The binder covers a surface of an NAD(P)-dependent oxidoreductase from an unclassified Mesoplasma where glycine-containing loops meet the ends of helices, offering both backbone groups and side chains as partners. The binder is a 126-residue nanobody, numbered sequentially rather than by an antibody scheme.

Target sequence: MNKQVLVIGANGHLGQMVVQDLLQNNAKVVTLTRKPFKVTNTTDIVGDPKNYDDVKKAATEVDAIISTVGAGSIDELIAIATNVAKVAAEIKVPLIWSAGAGTLIQKDGTRLIDQPQSNFPAPLAAAIFGHAKVKDLFPTIDELNYVFVSPAFTLDLERPEHSFKLEVTDQVLYNKDDESIIGYLTQAKILVYLVDHYQDYLNKQITSVETD

Starting binder sequence: QVQLQESGGGLVAAGGSLRLSCAASGNIVGIPQMGWYRQAPGKERELVASIIGGTYTIYADSVKGRFTISRDNAKNTVYLAMASLKPEDTAVYYCAANNLDGWGADDPKPDFYLYWGQGTQVTVSS

In silico complex, binder last:
């Protein structure tokens, strides 16, 4: 691809794999991290995504924004998501938002967000309930073009790249062995794929599973 | 759910070296971030080093150039190679892990880690 992409959350494991896959696809990569992001061939912007001006500075000439950000609390995640979404809308680029699986409907008809929030430590509550609030936030932001990307229910550190299916749905997807699993490398490739294909999933929740 | 076990602490002369190890067990699938913290008597627990995946590292200024964090993802083990040890490095060293991706990676404060080891004592004599 011949595009410049901002990655927010690049220092996380998924974010690092997104950066590597973007570079392998001949993208120009800009990162926003609180500490220097020391990866060859990236433009490293040091800043805080809770600061609107830091996000706007990092996004100055980009064609898309991928967020793989996590947060220690629901309030922190909402603050970050609000800033990133408003910048994306203002500069008229797609926001590819890596979310959690908390809003997906499991086989028993329940979601993780149906449990009491008090069952979860604060960082886990942010991953589950914070992304649910982000899902409700994004439609309220005028002119935002986004894709809300939930992974498979199990996101596995050690899996190699695999084939996958990708669907617009609020339901957990399962492979032929009745598993909802995807590796970090395969999930990163989905996020990068959306830079050129987000129009097919515009303003929708999508999820995935490995097929082989 | 995740259990962390440190090893490799002990008594060492100033200028010496030690290598700490921390093995993770339990539900260890997808532990993207691990790190080392230390606490000297009467002081707050502080970052020593953190590693995300196998390659992205953060060091406290006080240990840069002397300490190296590394990780073997296949063994779910993180290491801290400590060289040119000084008496002020004397502390209990704690392993920490977080199975949440992206959280705390830029500024890995103790409050954001979900799992901690029991600690291993490092004592550096004059």
């Amino acid at each position: 691809m011949n595009k410049q992409v901002l990655v927010i959350g690049a220092n996380g494991h998924l974010g690092q794999m997104v950066v590597q896959d973007l570079l392998q696809n001949n993208a120009k990569v800009v990162t926003l991290t609180r500490k220097p992001f020391k990866v060859t061939n990236t433009t490293d912007i040091v800043g805080d995504p809770k600061n609107y001006d830091d996000v706007k500075k990092a996004a100055t000439e980009v064609d898309a924004i991928i967020s793989t950000v996590g947060a220690g609390s629901i309030d922190e995640l909402i603050a970050i998501a609000t800033n990133v979404a408003k910048v994306a809308a203002e500069i008229k680029v797609p926001l590819i938002w890596s979310a959690g699986a908390g809003t997906l409907i499991q086989k028993d008809g329940t979601r993780l967000i149906d449990q009491p929030q008090s069952n979860f430590p604060a960082p886990l509550a942010a991953a589950i309930f914070g992304h649910a609030k982000v899902k409700d936030l994004f439609p309220t932001i005028d002119e935002l073009n986004y894709v809300f990307v939930s992974p498979a229910f199990t996101l596995d550190l050690e899996r190699p790249e695999h084939s996958f299916k990708l669907e617009v749905t609020d339901q957990v997807l399962y492979n032929k062995d009745d598993e909802s699993i995807i590796g970090y490398l395969t999930q990163a490739k989905i996020l990068v794929y959306l830079v050129d294909h987000y129009q097919d999933y515009l303003n929708k929740q999508i999820t995935s599973v490995e097929t082989d | 759910q995740v259990q962390l076990q440190e090893s490799g602490g002990g008594l060492v002369a100033a200028g010496g070296s030690l290598r700490l190890s921390c093995a993770a067990s339990g539900n260890i699938v997808g532990i993207p971030q691990m790190g080392w913290y230390r606490q000297a008597p009467g002081k707050e627990r502080e970052l020593v080093a953190s590693i995300i995946g196998g390659t992205y590292t953060i060091y406290a200024d006080s240990v840069k150039g002397r300490f190296t964090i590394s990780r073997d993802n296949a063994k779910n083990t993180v290491y801290l190679a400590m060289a040119s040890l000084k008496p002020e490095d004397t502390a209990v060293y704690y392993c920490a892990a977080n199975n949440l991706d992206g959280w705390g990676a830029d500024d890995p404060k103790p409050d954001f880690y979900l799992y901690w080891g029991q600690g291993t004592q490092v004592t550096v004599s004059s």

The binder's CDR3 loop lies against the target segments around H13, A71 and P123, with CDR2 near target N11 and Q16 and CDR1 near target D156. All structures and binding effects here are computed and would need to be confirmed by experiment. Each mutant is built on and compared with the reference, the best design up to that point.

## Mutant 1: G30L and D106E

Relative to the reference, G30L with D106E makes the predicted interaction weaker. Binder G30 originally grazes target L155, L157 and Y184, while binder D106 hydrogen-bonds to target N11 and the R34 backbone. A longer side chain may misplace these bonds, but the mutant has no reliable pose and the changes cannot be separated.

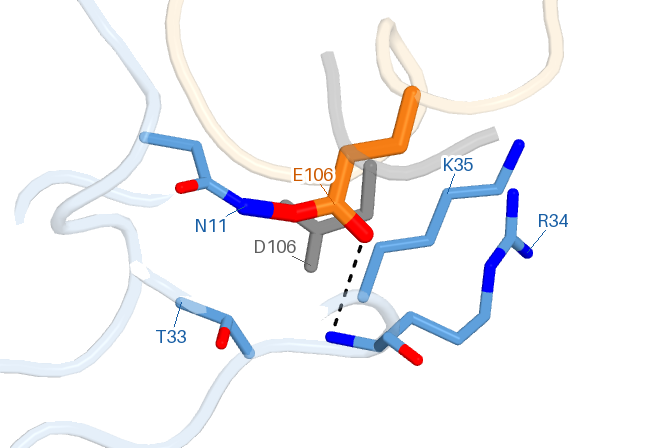
D106E beside target N11, T33, R34 and K35, with the old side chain in gray, the new one in orange and target residues in blue. The close-ups each come from a single predicted structure, whose polar contacts are dashed; the text counts only contacts that most of the models share.

## Mutant 2: D101S

With D101S, the nanobody is predicted to end up binding worse. Binder D101 rests against target G12, H13 and Y184 and hydrogen-bonds to the backbone of H13 and L14. Backbone amides at the start of a helix suit a carboxylate, which short, neutral serine probably cannot replace, although the mutant's placement is uncertain.

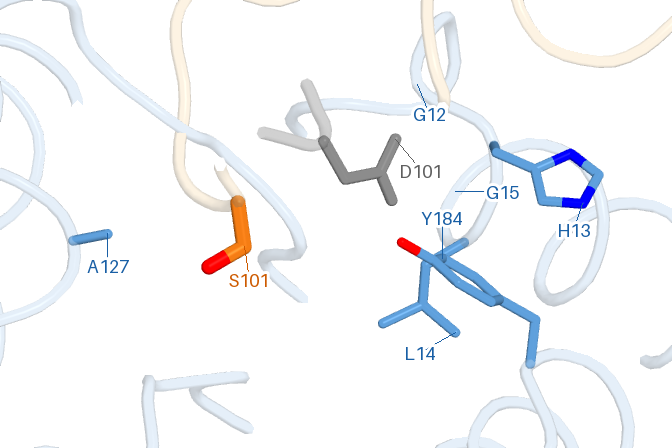
D101S overlaid on the reference pose, near target G12, H13, L14 and Y184.

## Mutant 3: D106P

According to the prediction, the D106P mutant binds worse than the reference. No dependable pose emerges, but proline lacks the carboxylate available to target N11 and R34 and also constrains the loop. Either effect could account for the loss.

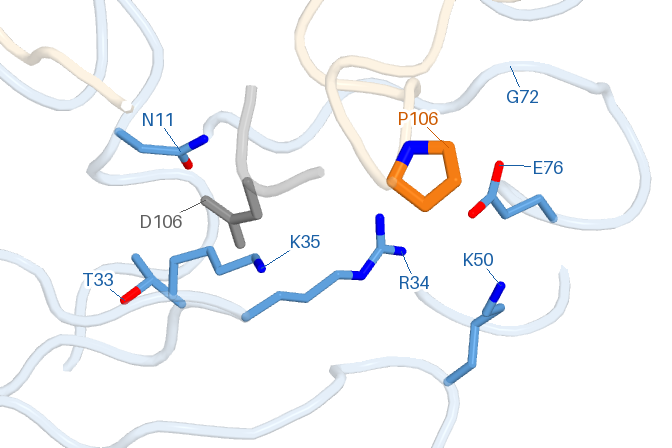
D106P overlaid on the reference pose, near target N11, T33, R34 and K35.

## Mutant 4: G53S

With G53S in place, predicted binding is stronger than for the reference. Glycine at this CDR2 position only brushes target H13, whereas serine packs against it and forms a hydrogen bond. Binder V29 also gains contact with target T154 and a backbone hydrogen bond to target L157. The small hydroxyl side chain plausibly supplies a polar partner without crowding. G53S is carried forward.

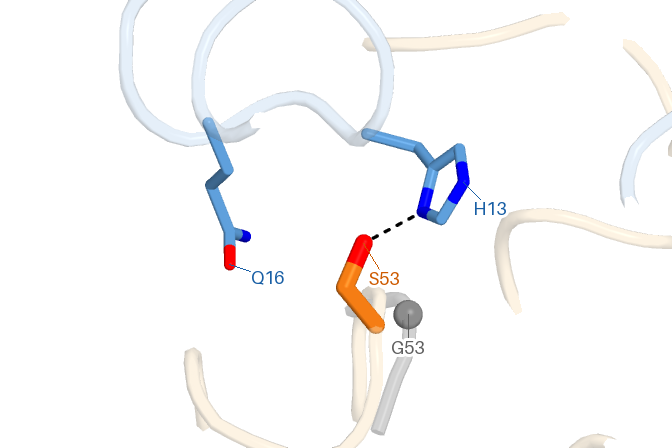
G53S beside target H13 and Q16.

## Mutant 5: I28T and D111E

Together, I28T and D111E strengthen the computed interaction relative to the reference. In CDR1, I28 has no persistent target contact, and T28 just reaches target D156. In CDR3, residue 111 skims target P123 before and after. These marginal contacts do not explain the gain, and neither change can be credited alone. Both are kept.

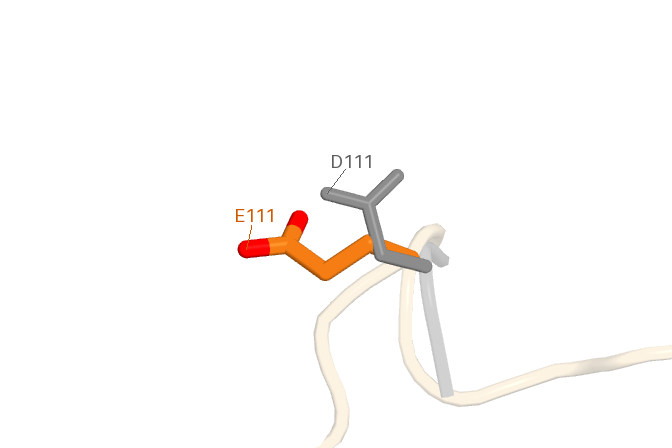
D111E, with no target residue close enough to draw.

## Mutant 6: I31L

As for I31L, the nanobody is expected to bind better. Both isomers make only glancing contact from CDR1 to target L157, so the contacts leave the improvement unexplained. I31L joins I28T, G53S and D111E in the reference.

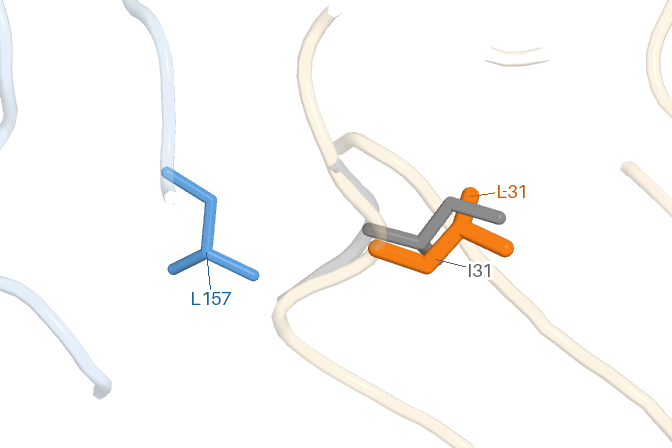
I31L beside target L157.

## Mutant 7: W103Y

The W103Y mutant is predicted to bind about as well as the reference. In CDR3, W103 lies against target G70 to S73, L77, A126 and A127. Tyrosine gives up target G72, S73 and L77 but adds P123 and a hydrogen bond to the A127 backbone. These gains may offset the smaller ring. The reference keeps tryptophan.

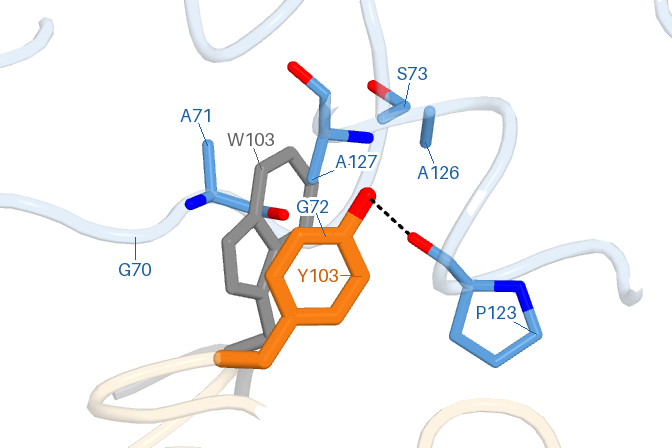
W103Y among target G70 to S73, P123, A126 and A127.

## Mutant 8: G54L and G102D

With G54L and G102D in place, modelled binding is far weaker. In the reference, CDR2 residue G54 has no stable target contact, and CDR3 residue G102 lightly touches target G12 and G70. Replacing either glycine could crowd the interface or strain a loop, but the mutant cannot be placed reliably.

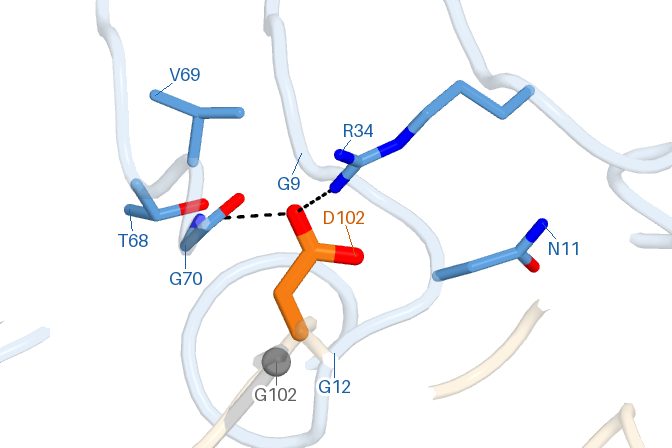
G102D near target N11, G12, R34 and G70.

## Mutant 9: D101T and G102Q

Relative to the reference, D101T with G102Q makes the predicted interaction much weaker. The pair removes the carboxylate facing the backbone of target H13 and L14 and adds bulk beside target G12 and G70. Both may contribute, though no trustworthy pose is available to show how.

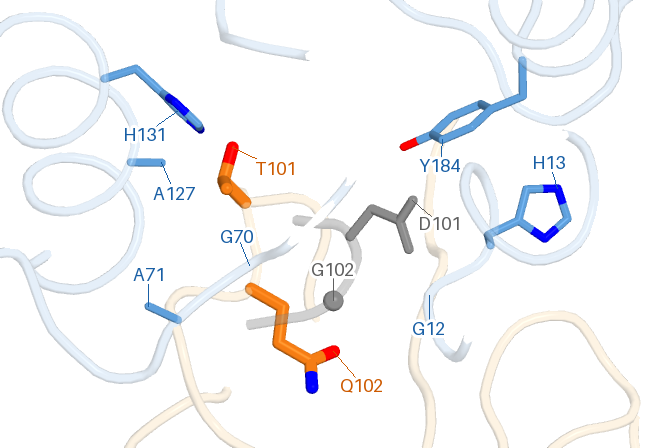
D101T and G102Q overlaid on the reference pose, near target G12, H13, G70 and Y184.

## Mutant 10: P32H and W103F

Given P32H and W103F, the nanobody ends up with far worse predicted binding. In the reference, CDR1 residue P32 sits against target H13, and binder W103 spans from target G70 to A127. Histidine may disturb CDR1, and phenylalanine has neither tryptophan's size nor tyrosine's hydroxyl. The pose is uncertain, as is each change's share of the loss.

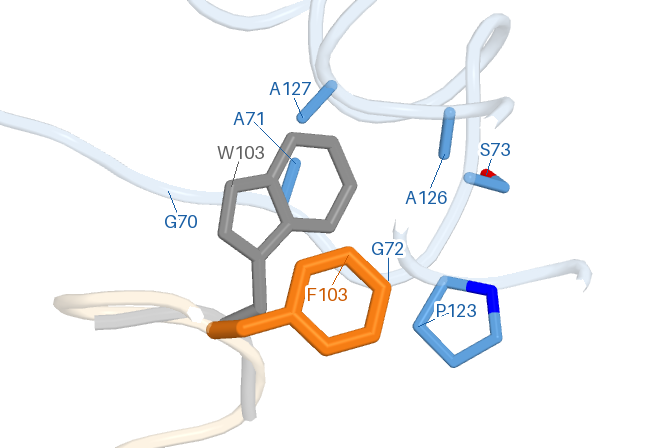
W103F among target G70 to S73, P123, A126 and A127.

## Mutant 11: N99Y

According to the prediction, the N99Y mutant binds far worse than the reference. In CDR3, N99 grazes target Y184, while tyrosine finds no lasting partner. Binder L100 moves from target P123 and L124 to A71, and binder P32 loses target H13. New contacts from binder D101 to target G70 and binder W103 to target T33 also suggest that the ring rearranges the loop unfavorably.

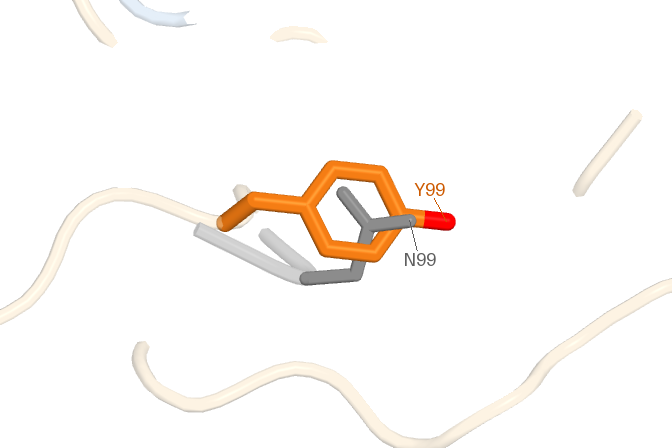
N99Y, with no target residue near enough to be shown.

## Mutant 12: G102D

With G102D alone, computed binding is far weaker than for the reference, so this change does not need G54L to do harm. The aspartate presses against target G12, which glycine only brushes. Binder W103 gains target P123 but loses S73 and L77, and binder D106 loses its salt bridge to target R34. Although binder A105 gains target N11, the added bulk and charge appear to displace useful contacts.

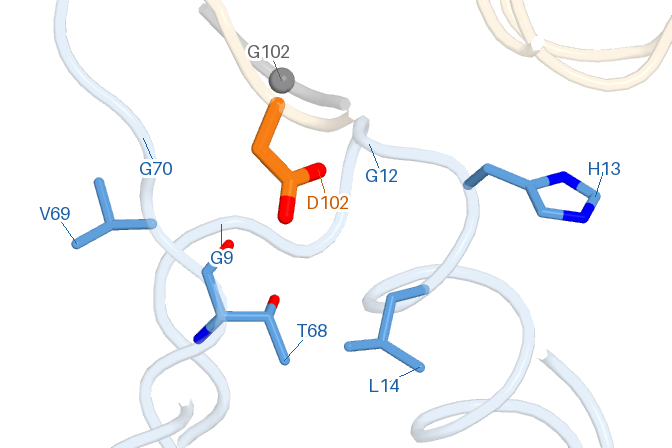
G102D near target G12, H13, L14 and G70.

## Mutant 13: V29S

V29S leaves the predicted interaction neither clearly stronger nor weaker. Serine loses valine's packing against target D156 but preserves the backbone hydrogen bond to target L157. This suggests that the main chain matters more than the side chain at this CDR1 position. Valine stays in the reference.

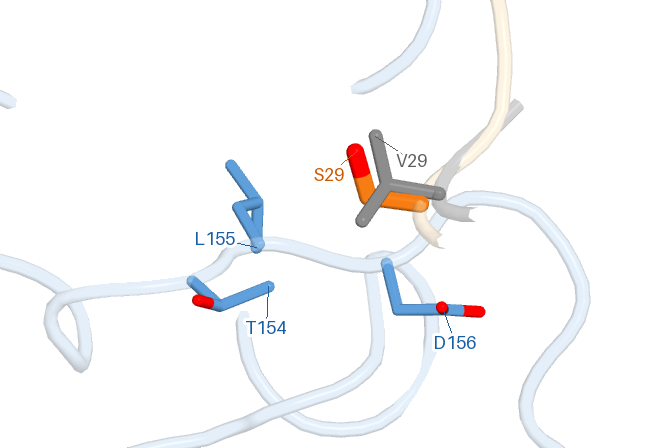
V29S beside target T154, L155 and D156.

## Mutant 14: P32I

As for P32I, the nanobody is predicted to bind much worse. Proline contacts target H13, whereas isoleucine contacts target Y184. Hydrogen bonds from binder V29 to target L157 and from binder Y56 to target N11 disappear. Proline's rigid ring may hold CDR1 in a shape that supports the wider interface.

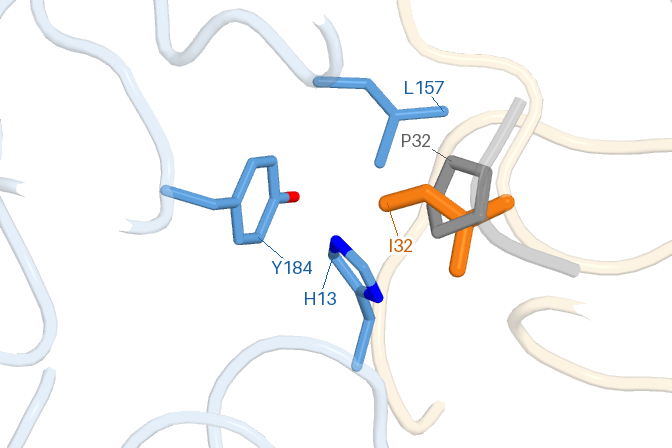
P32I near target H13, L157 and Y184.

## Mutant 15: W103G

The W103G mutant is computed to bind far worse than the reference and has no well-defined pose. Glycine removes the whole ring that fills the space between the target's G70 loop and A127. Since tyrosine is tolerated, the likely cause is lost aromatic packing, perhaps with added loop flexibility.

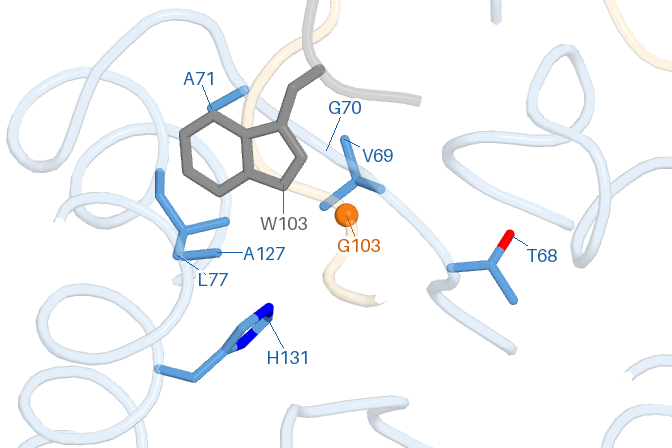
W103G overlaid on the reference pose, near target G70, A71, L77 and A127.

## Mutant 16: V29S and G54L

With V29S and G54L in place, predicted binding is weaker. Binder S29 retains valine's contacts with target D156 and L157. Binder L54, unlike glycine, packs against target H13 and bonds through its backbone to target Q16. Binder P32 gains a hydrogen bond to target H13, but binder S53 trades its own for bonds to target N11 and Q16, and binder I52 loses target G12 and H13. Because V29S alone is neutral, leucine is the likelier cause, apparently by displacing its neighbors.

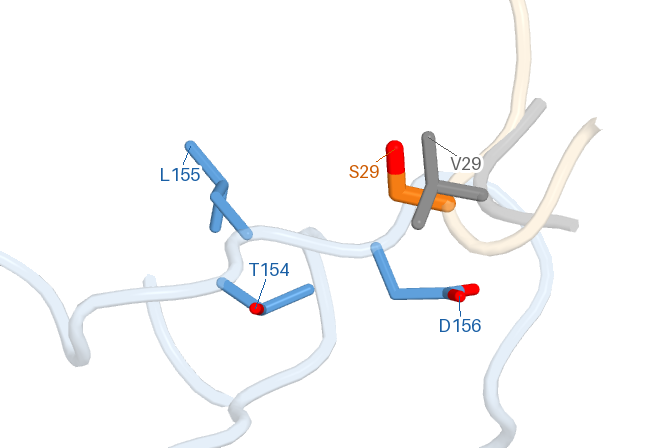
V29S beside target T154, L155 and D156.

## Mutant 17: G104T

Relative to the reference, G104T makes the modelled interaction far weaker. In CDR3, G104 forms a backbone hydrogen bond with target A71, while threonine holds no consistent contact. Binder L100 also loses target P123, and binder W103 loses target G72 and S73. Glycine probably permits a turn or close approach that a branched residue cannot.

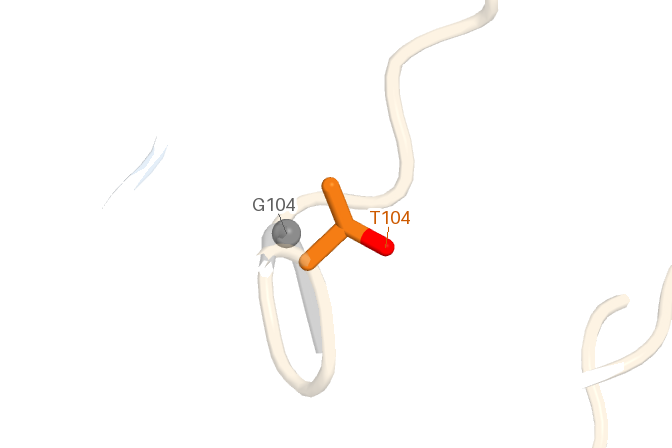
G104T, with no target residue within drawing range.

## Mutant 18: A105T

With A105T, the nanobody is expected to end up binding worse. Alanine at this CDR3 position skims target N11, and threonine skims both N11 and G12, while binder W103 loses target L77. The extra bulk may nudge the loop without adding useful packing.

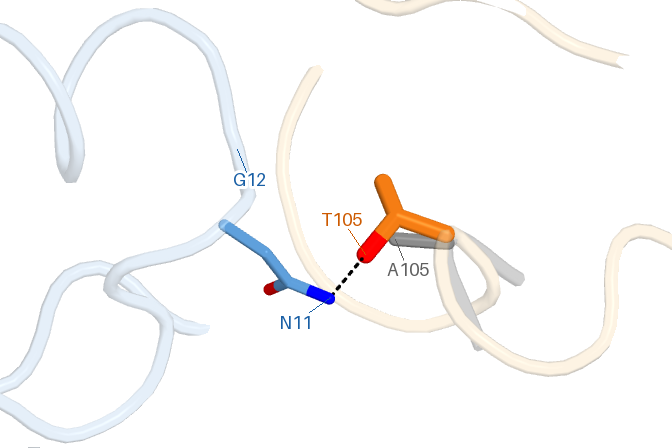
A105T beside target N11 and G12.

## The resulting design

The best design overall is mutant 6, which carries I28T, I31L, G53S and D111E. It is predicted to bind far better than the starting nanobody, with moderate confidence in the modelled interface.

Final binder sequence: QVQLQESGGGLVAAGGSLRLSCAASGNTVGLPQMGWYRQAPGKERELVASIISGTYTIYADSVKGRFTISRDNAKNTVYLAMASLKPEDTAVYYCAANNLDGWGADDPKPEFYLYWGQGTQVTVSS

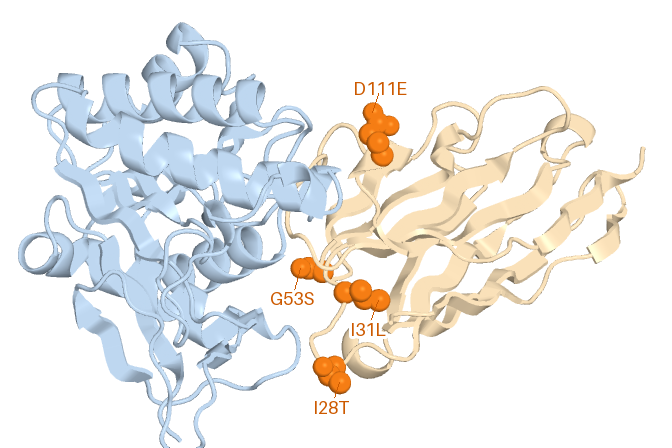
The final complex, with the target in pale blue, the binder in pale orange and the side chains changed by I28T, I31L, G53S and D111E as orange spheres.

## What the target wants from a binder

The predictions favor a CDR3 that pairs short acidic side chains with a large aromatic one. Binder D101 meets the backbone of target H13 and L14, and binder D106 engages target N11 and R34. Tryptophan or tyrosine at binder position 103 fills the space between target G70 and A127, while binder L100 and L114 cover the nonpolar patch around target P123.

Around target H13, the favored binder residues are a small hydrogen-bonding serine at 53, a nonpolar isoleucine at 52 and proline at 32. Binder position 29 bonds to target L157 through its backbone and accepts valine or serine. Binder L31 and the pair T28 and E111 are also favored, for reasons the contacts do not reveal.

The predictions disfavor removing the binder's aspartates at 101 and 106, its ring at 103 or its proline at 32. They also disfavor the larger residues tried at binder positions 99, 102, 104 and 105, and probably 54. Sparse contact at these positions does not imply spare room, since added bulk tends to cost neighboring residues their hold on the target.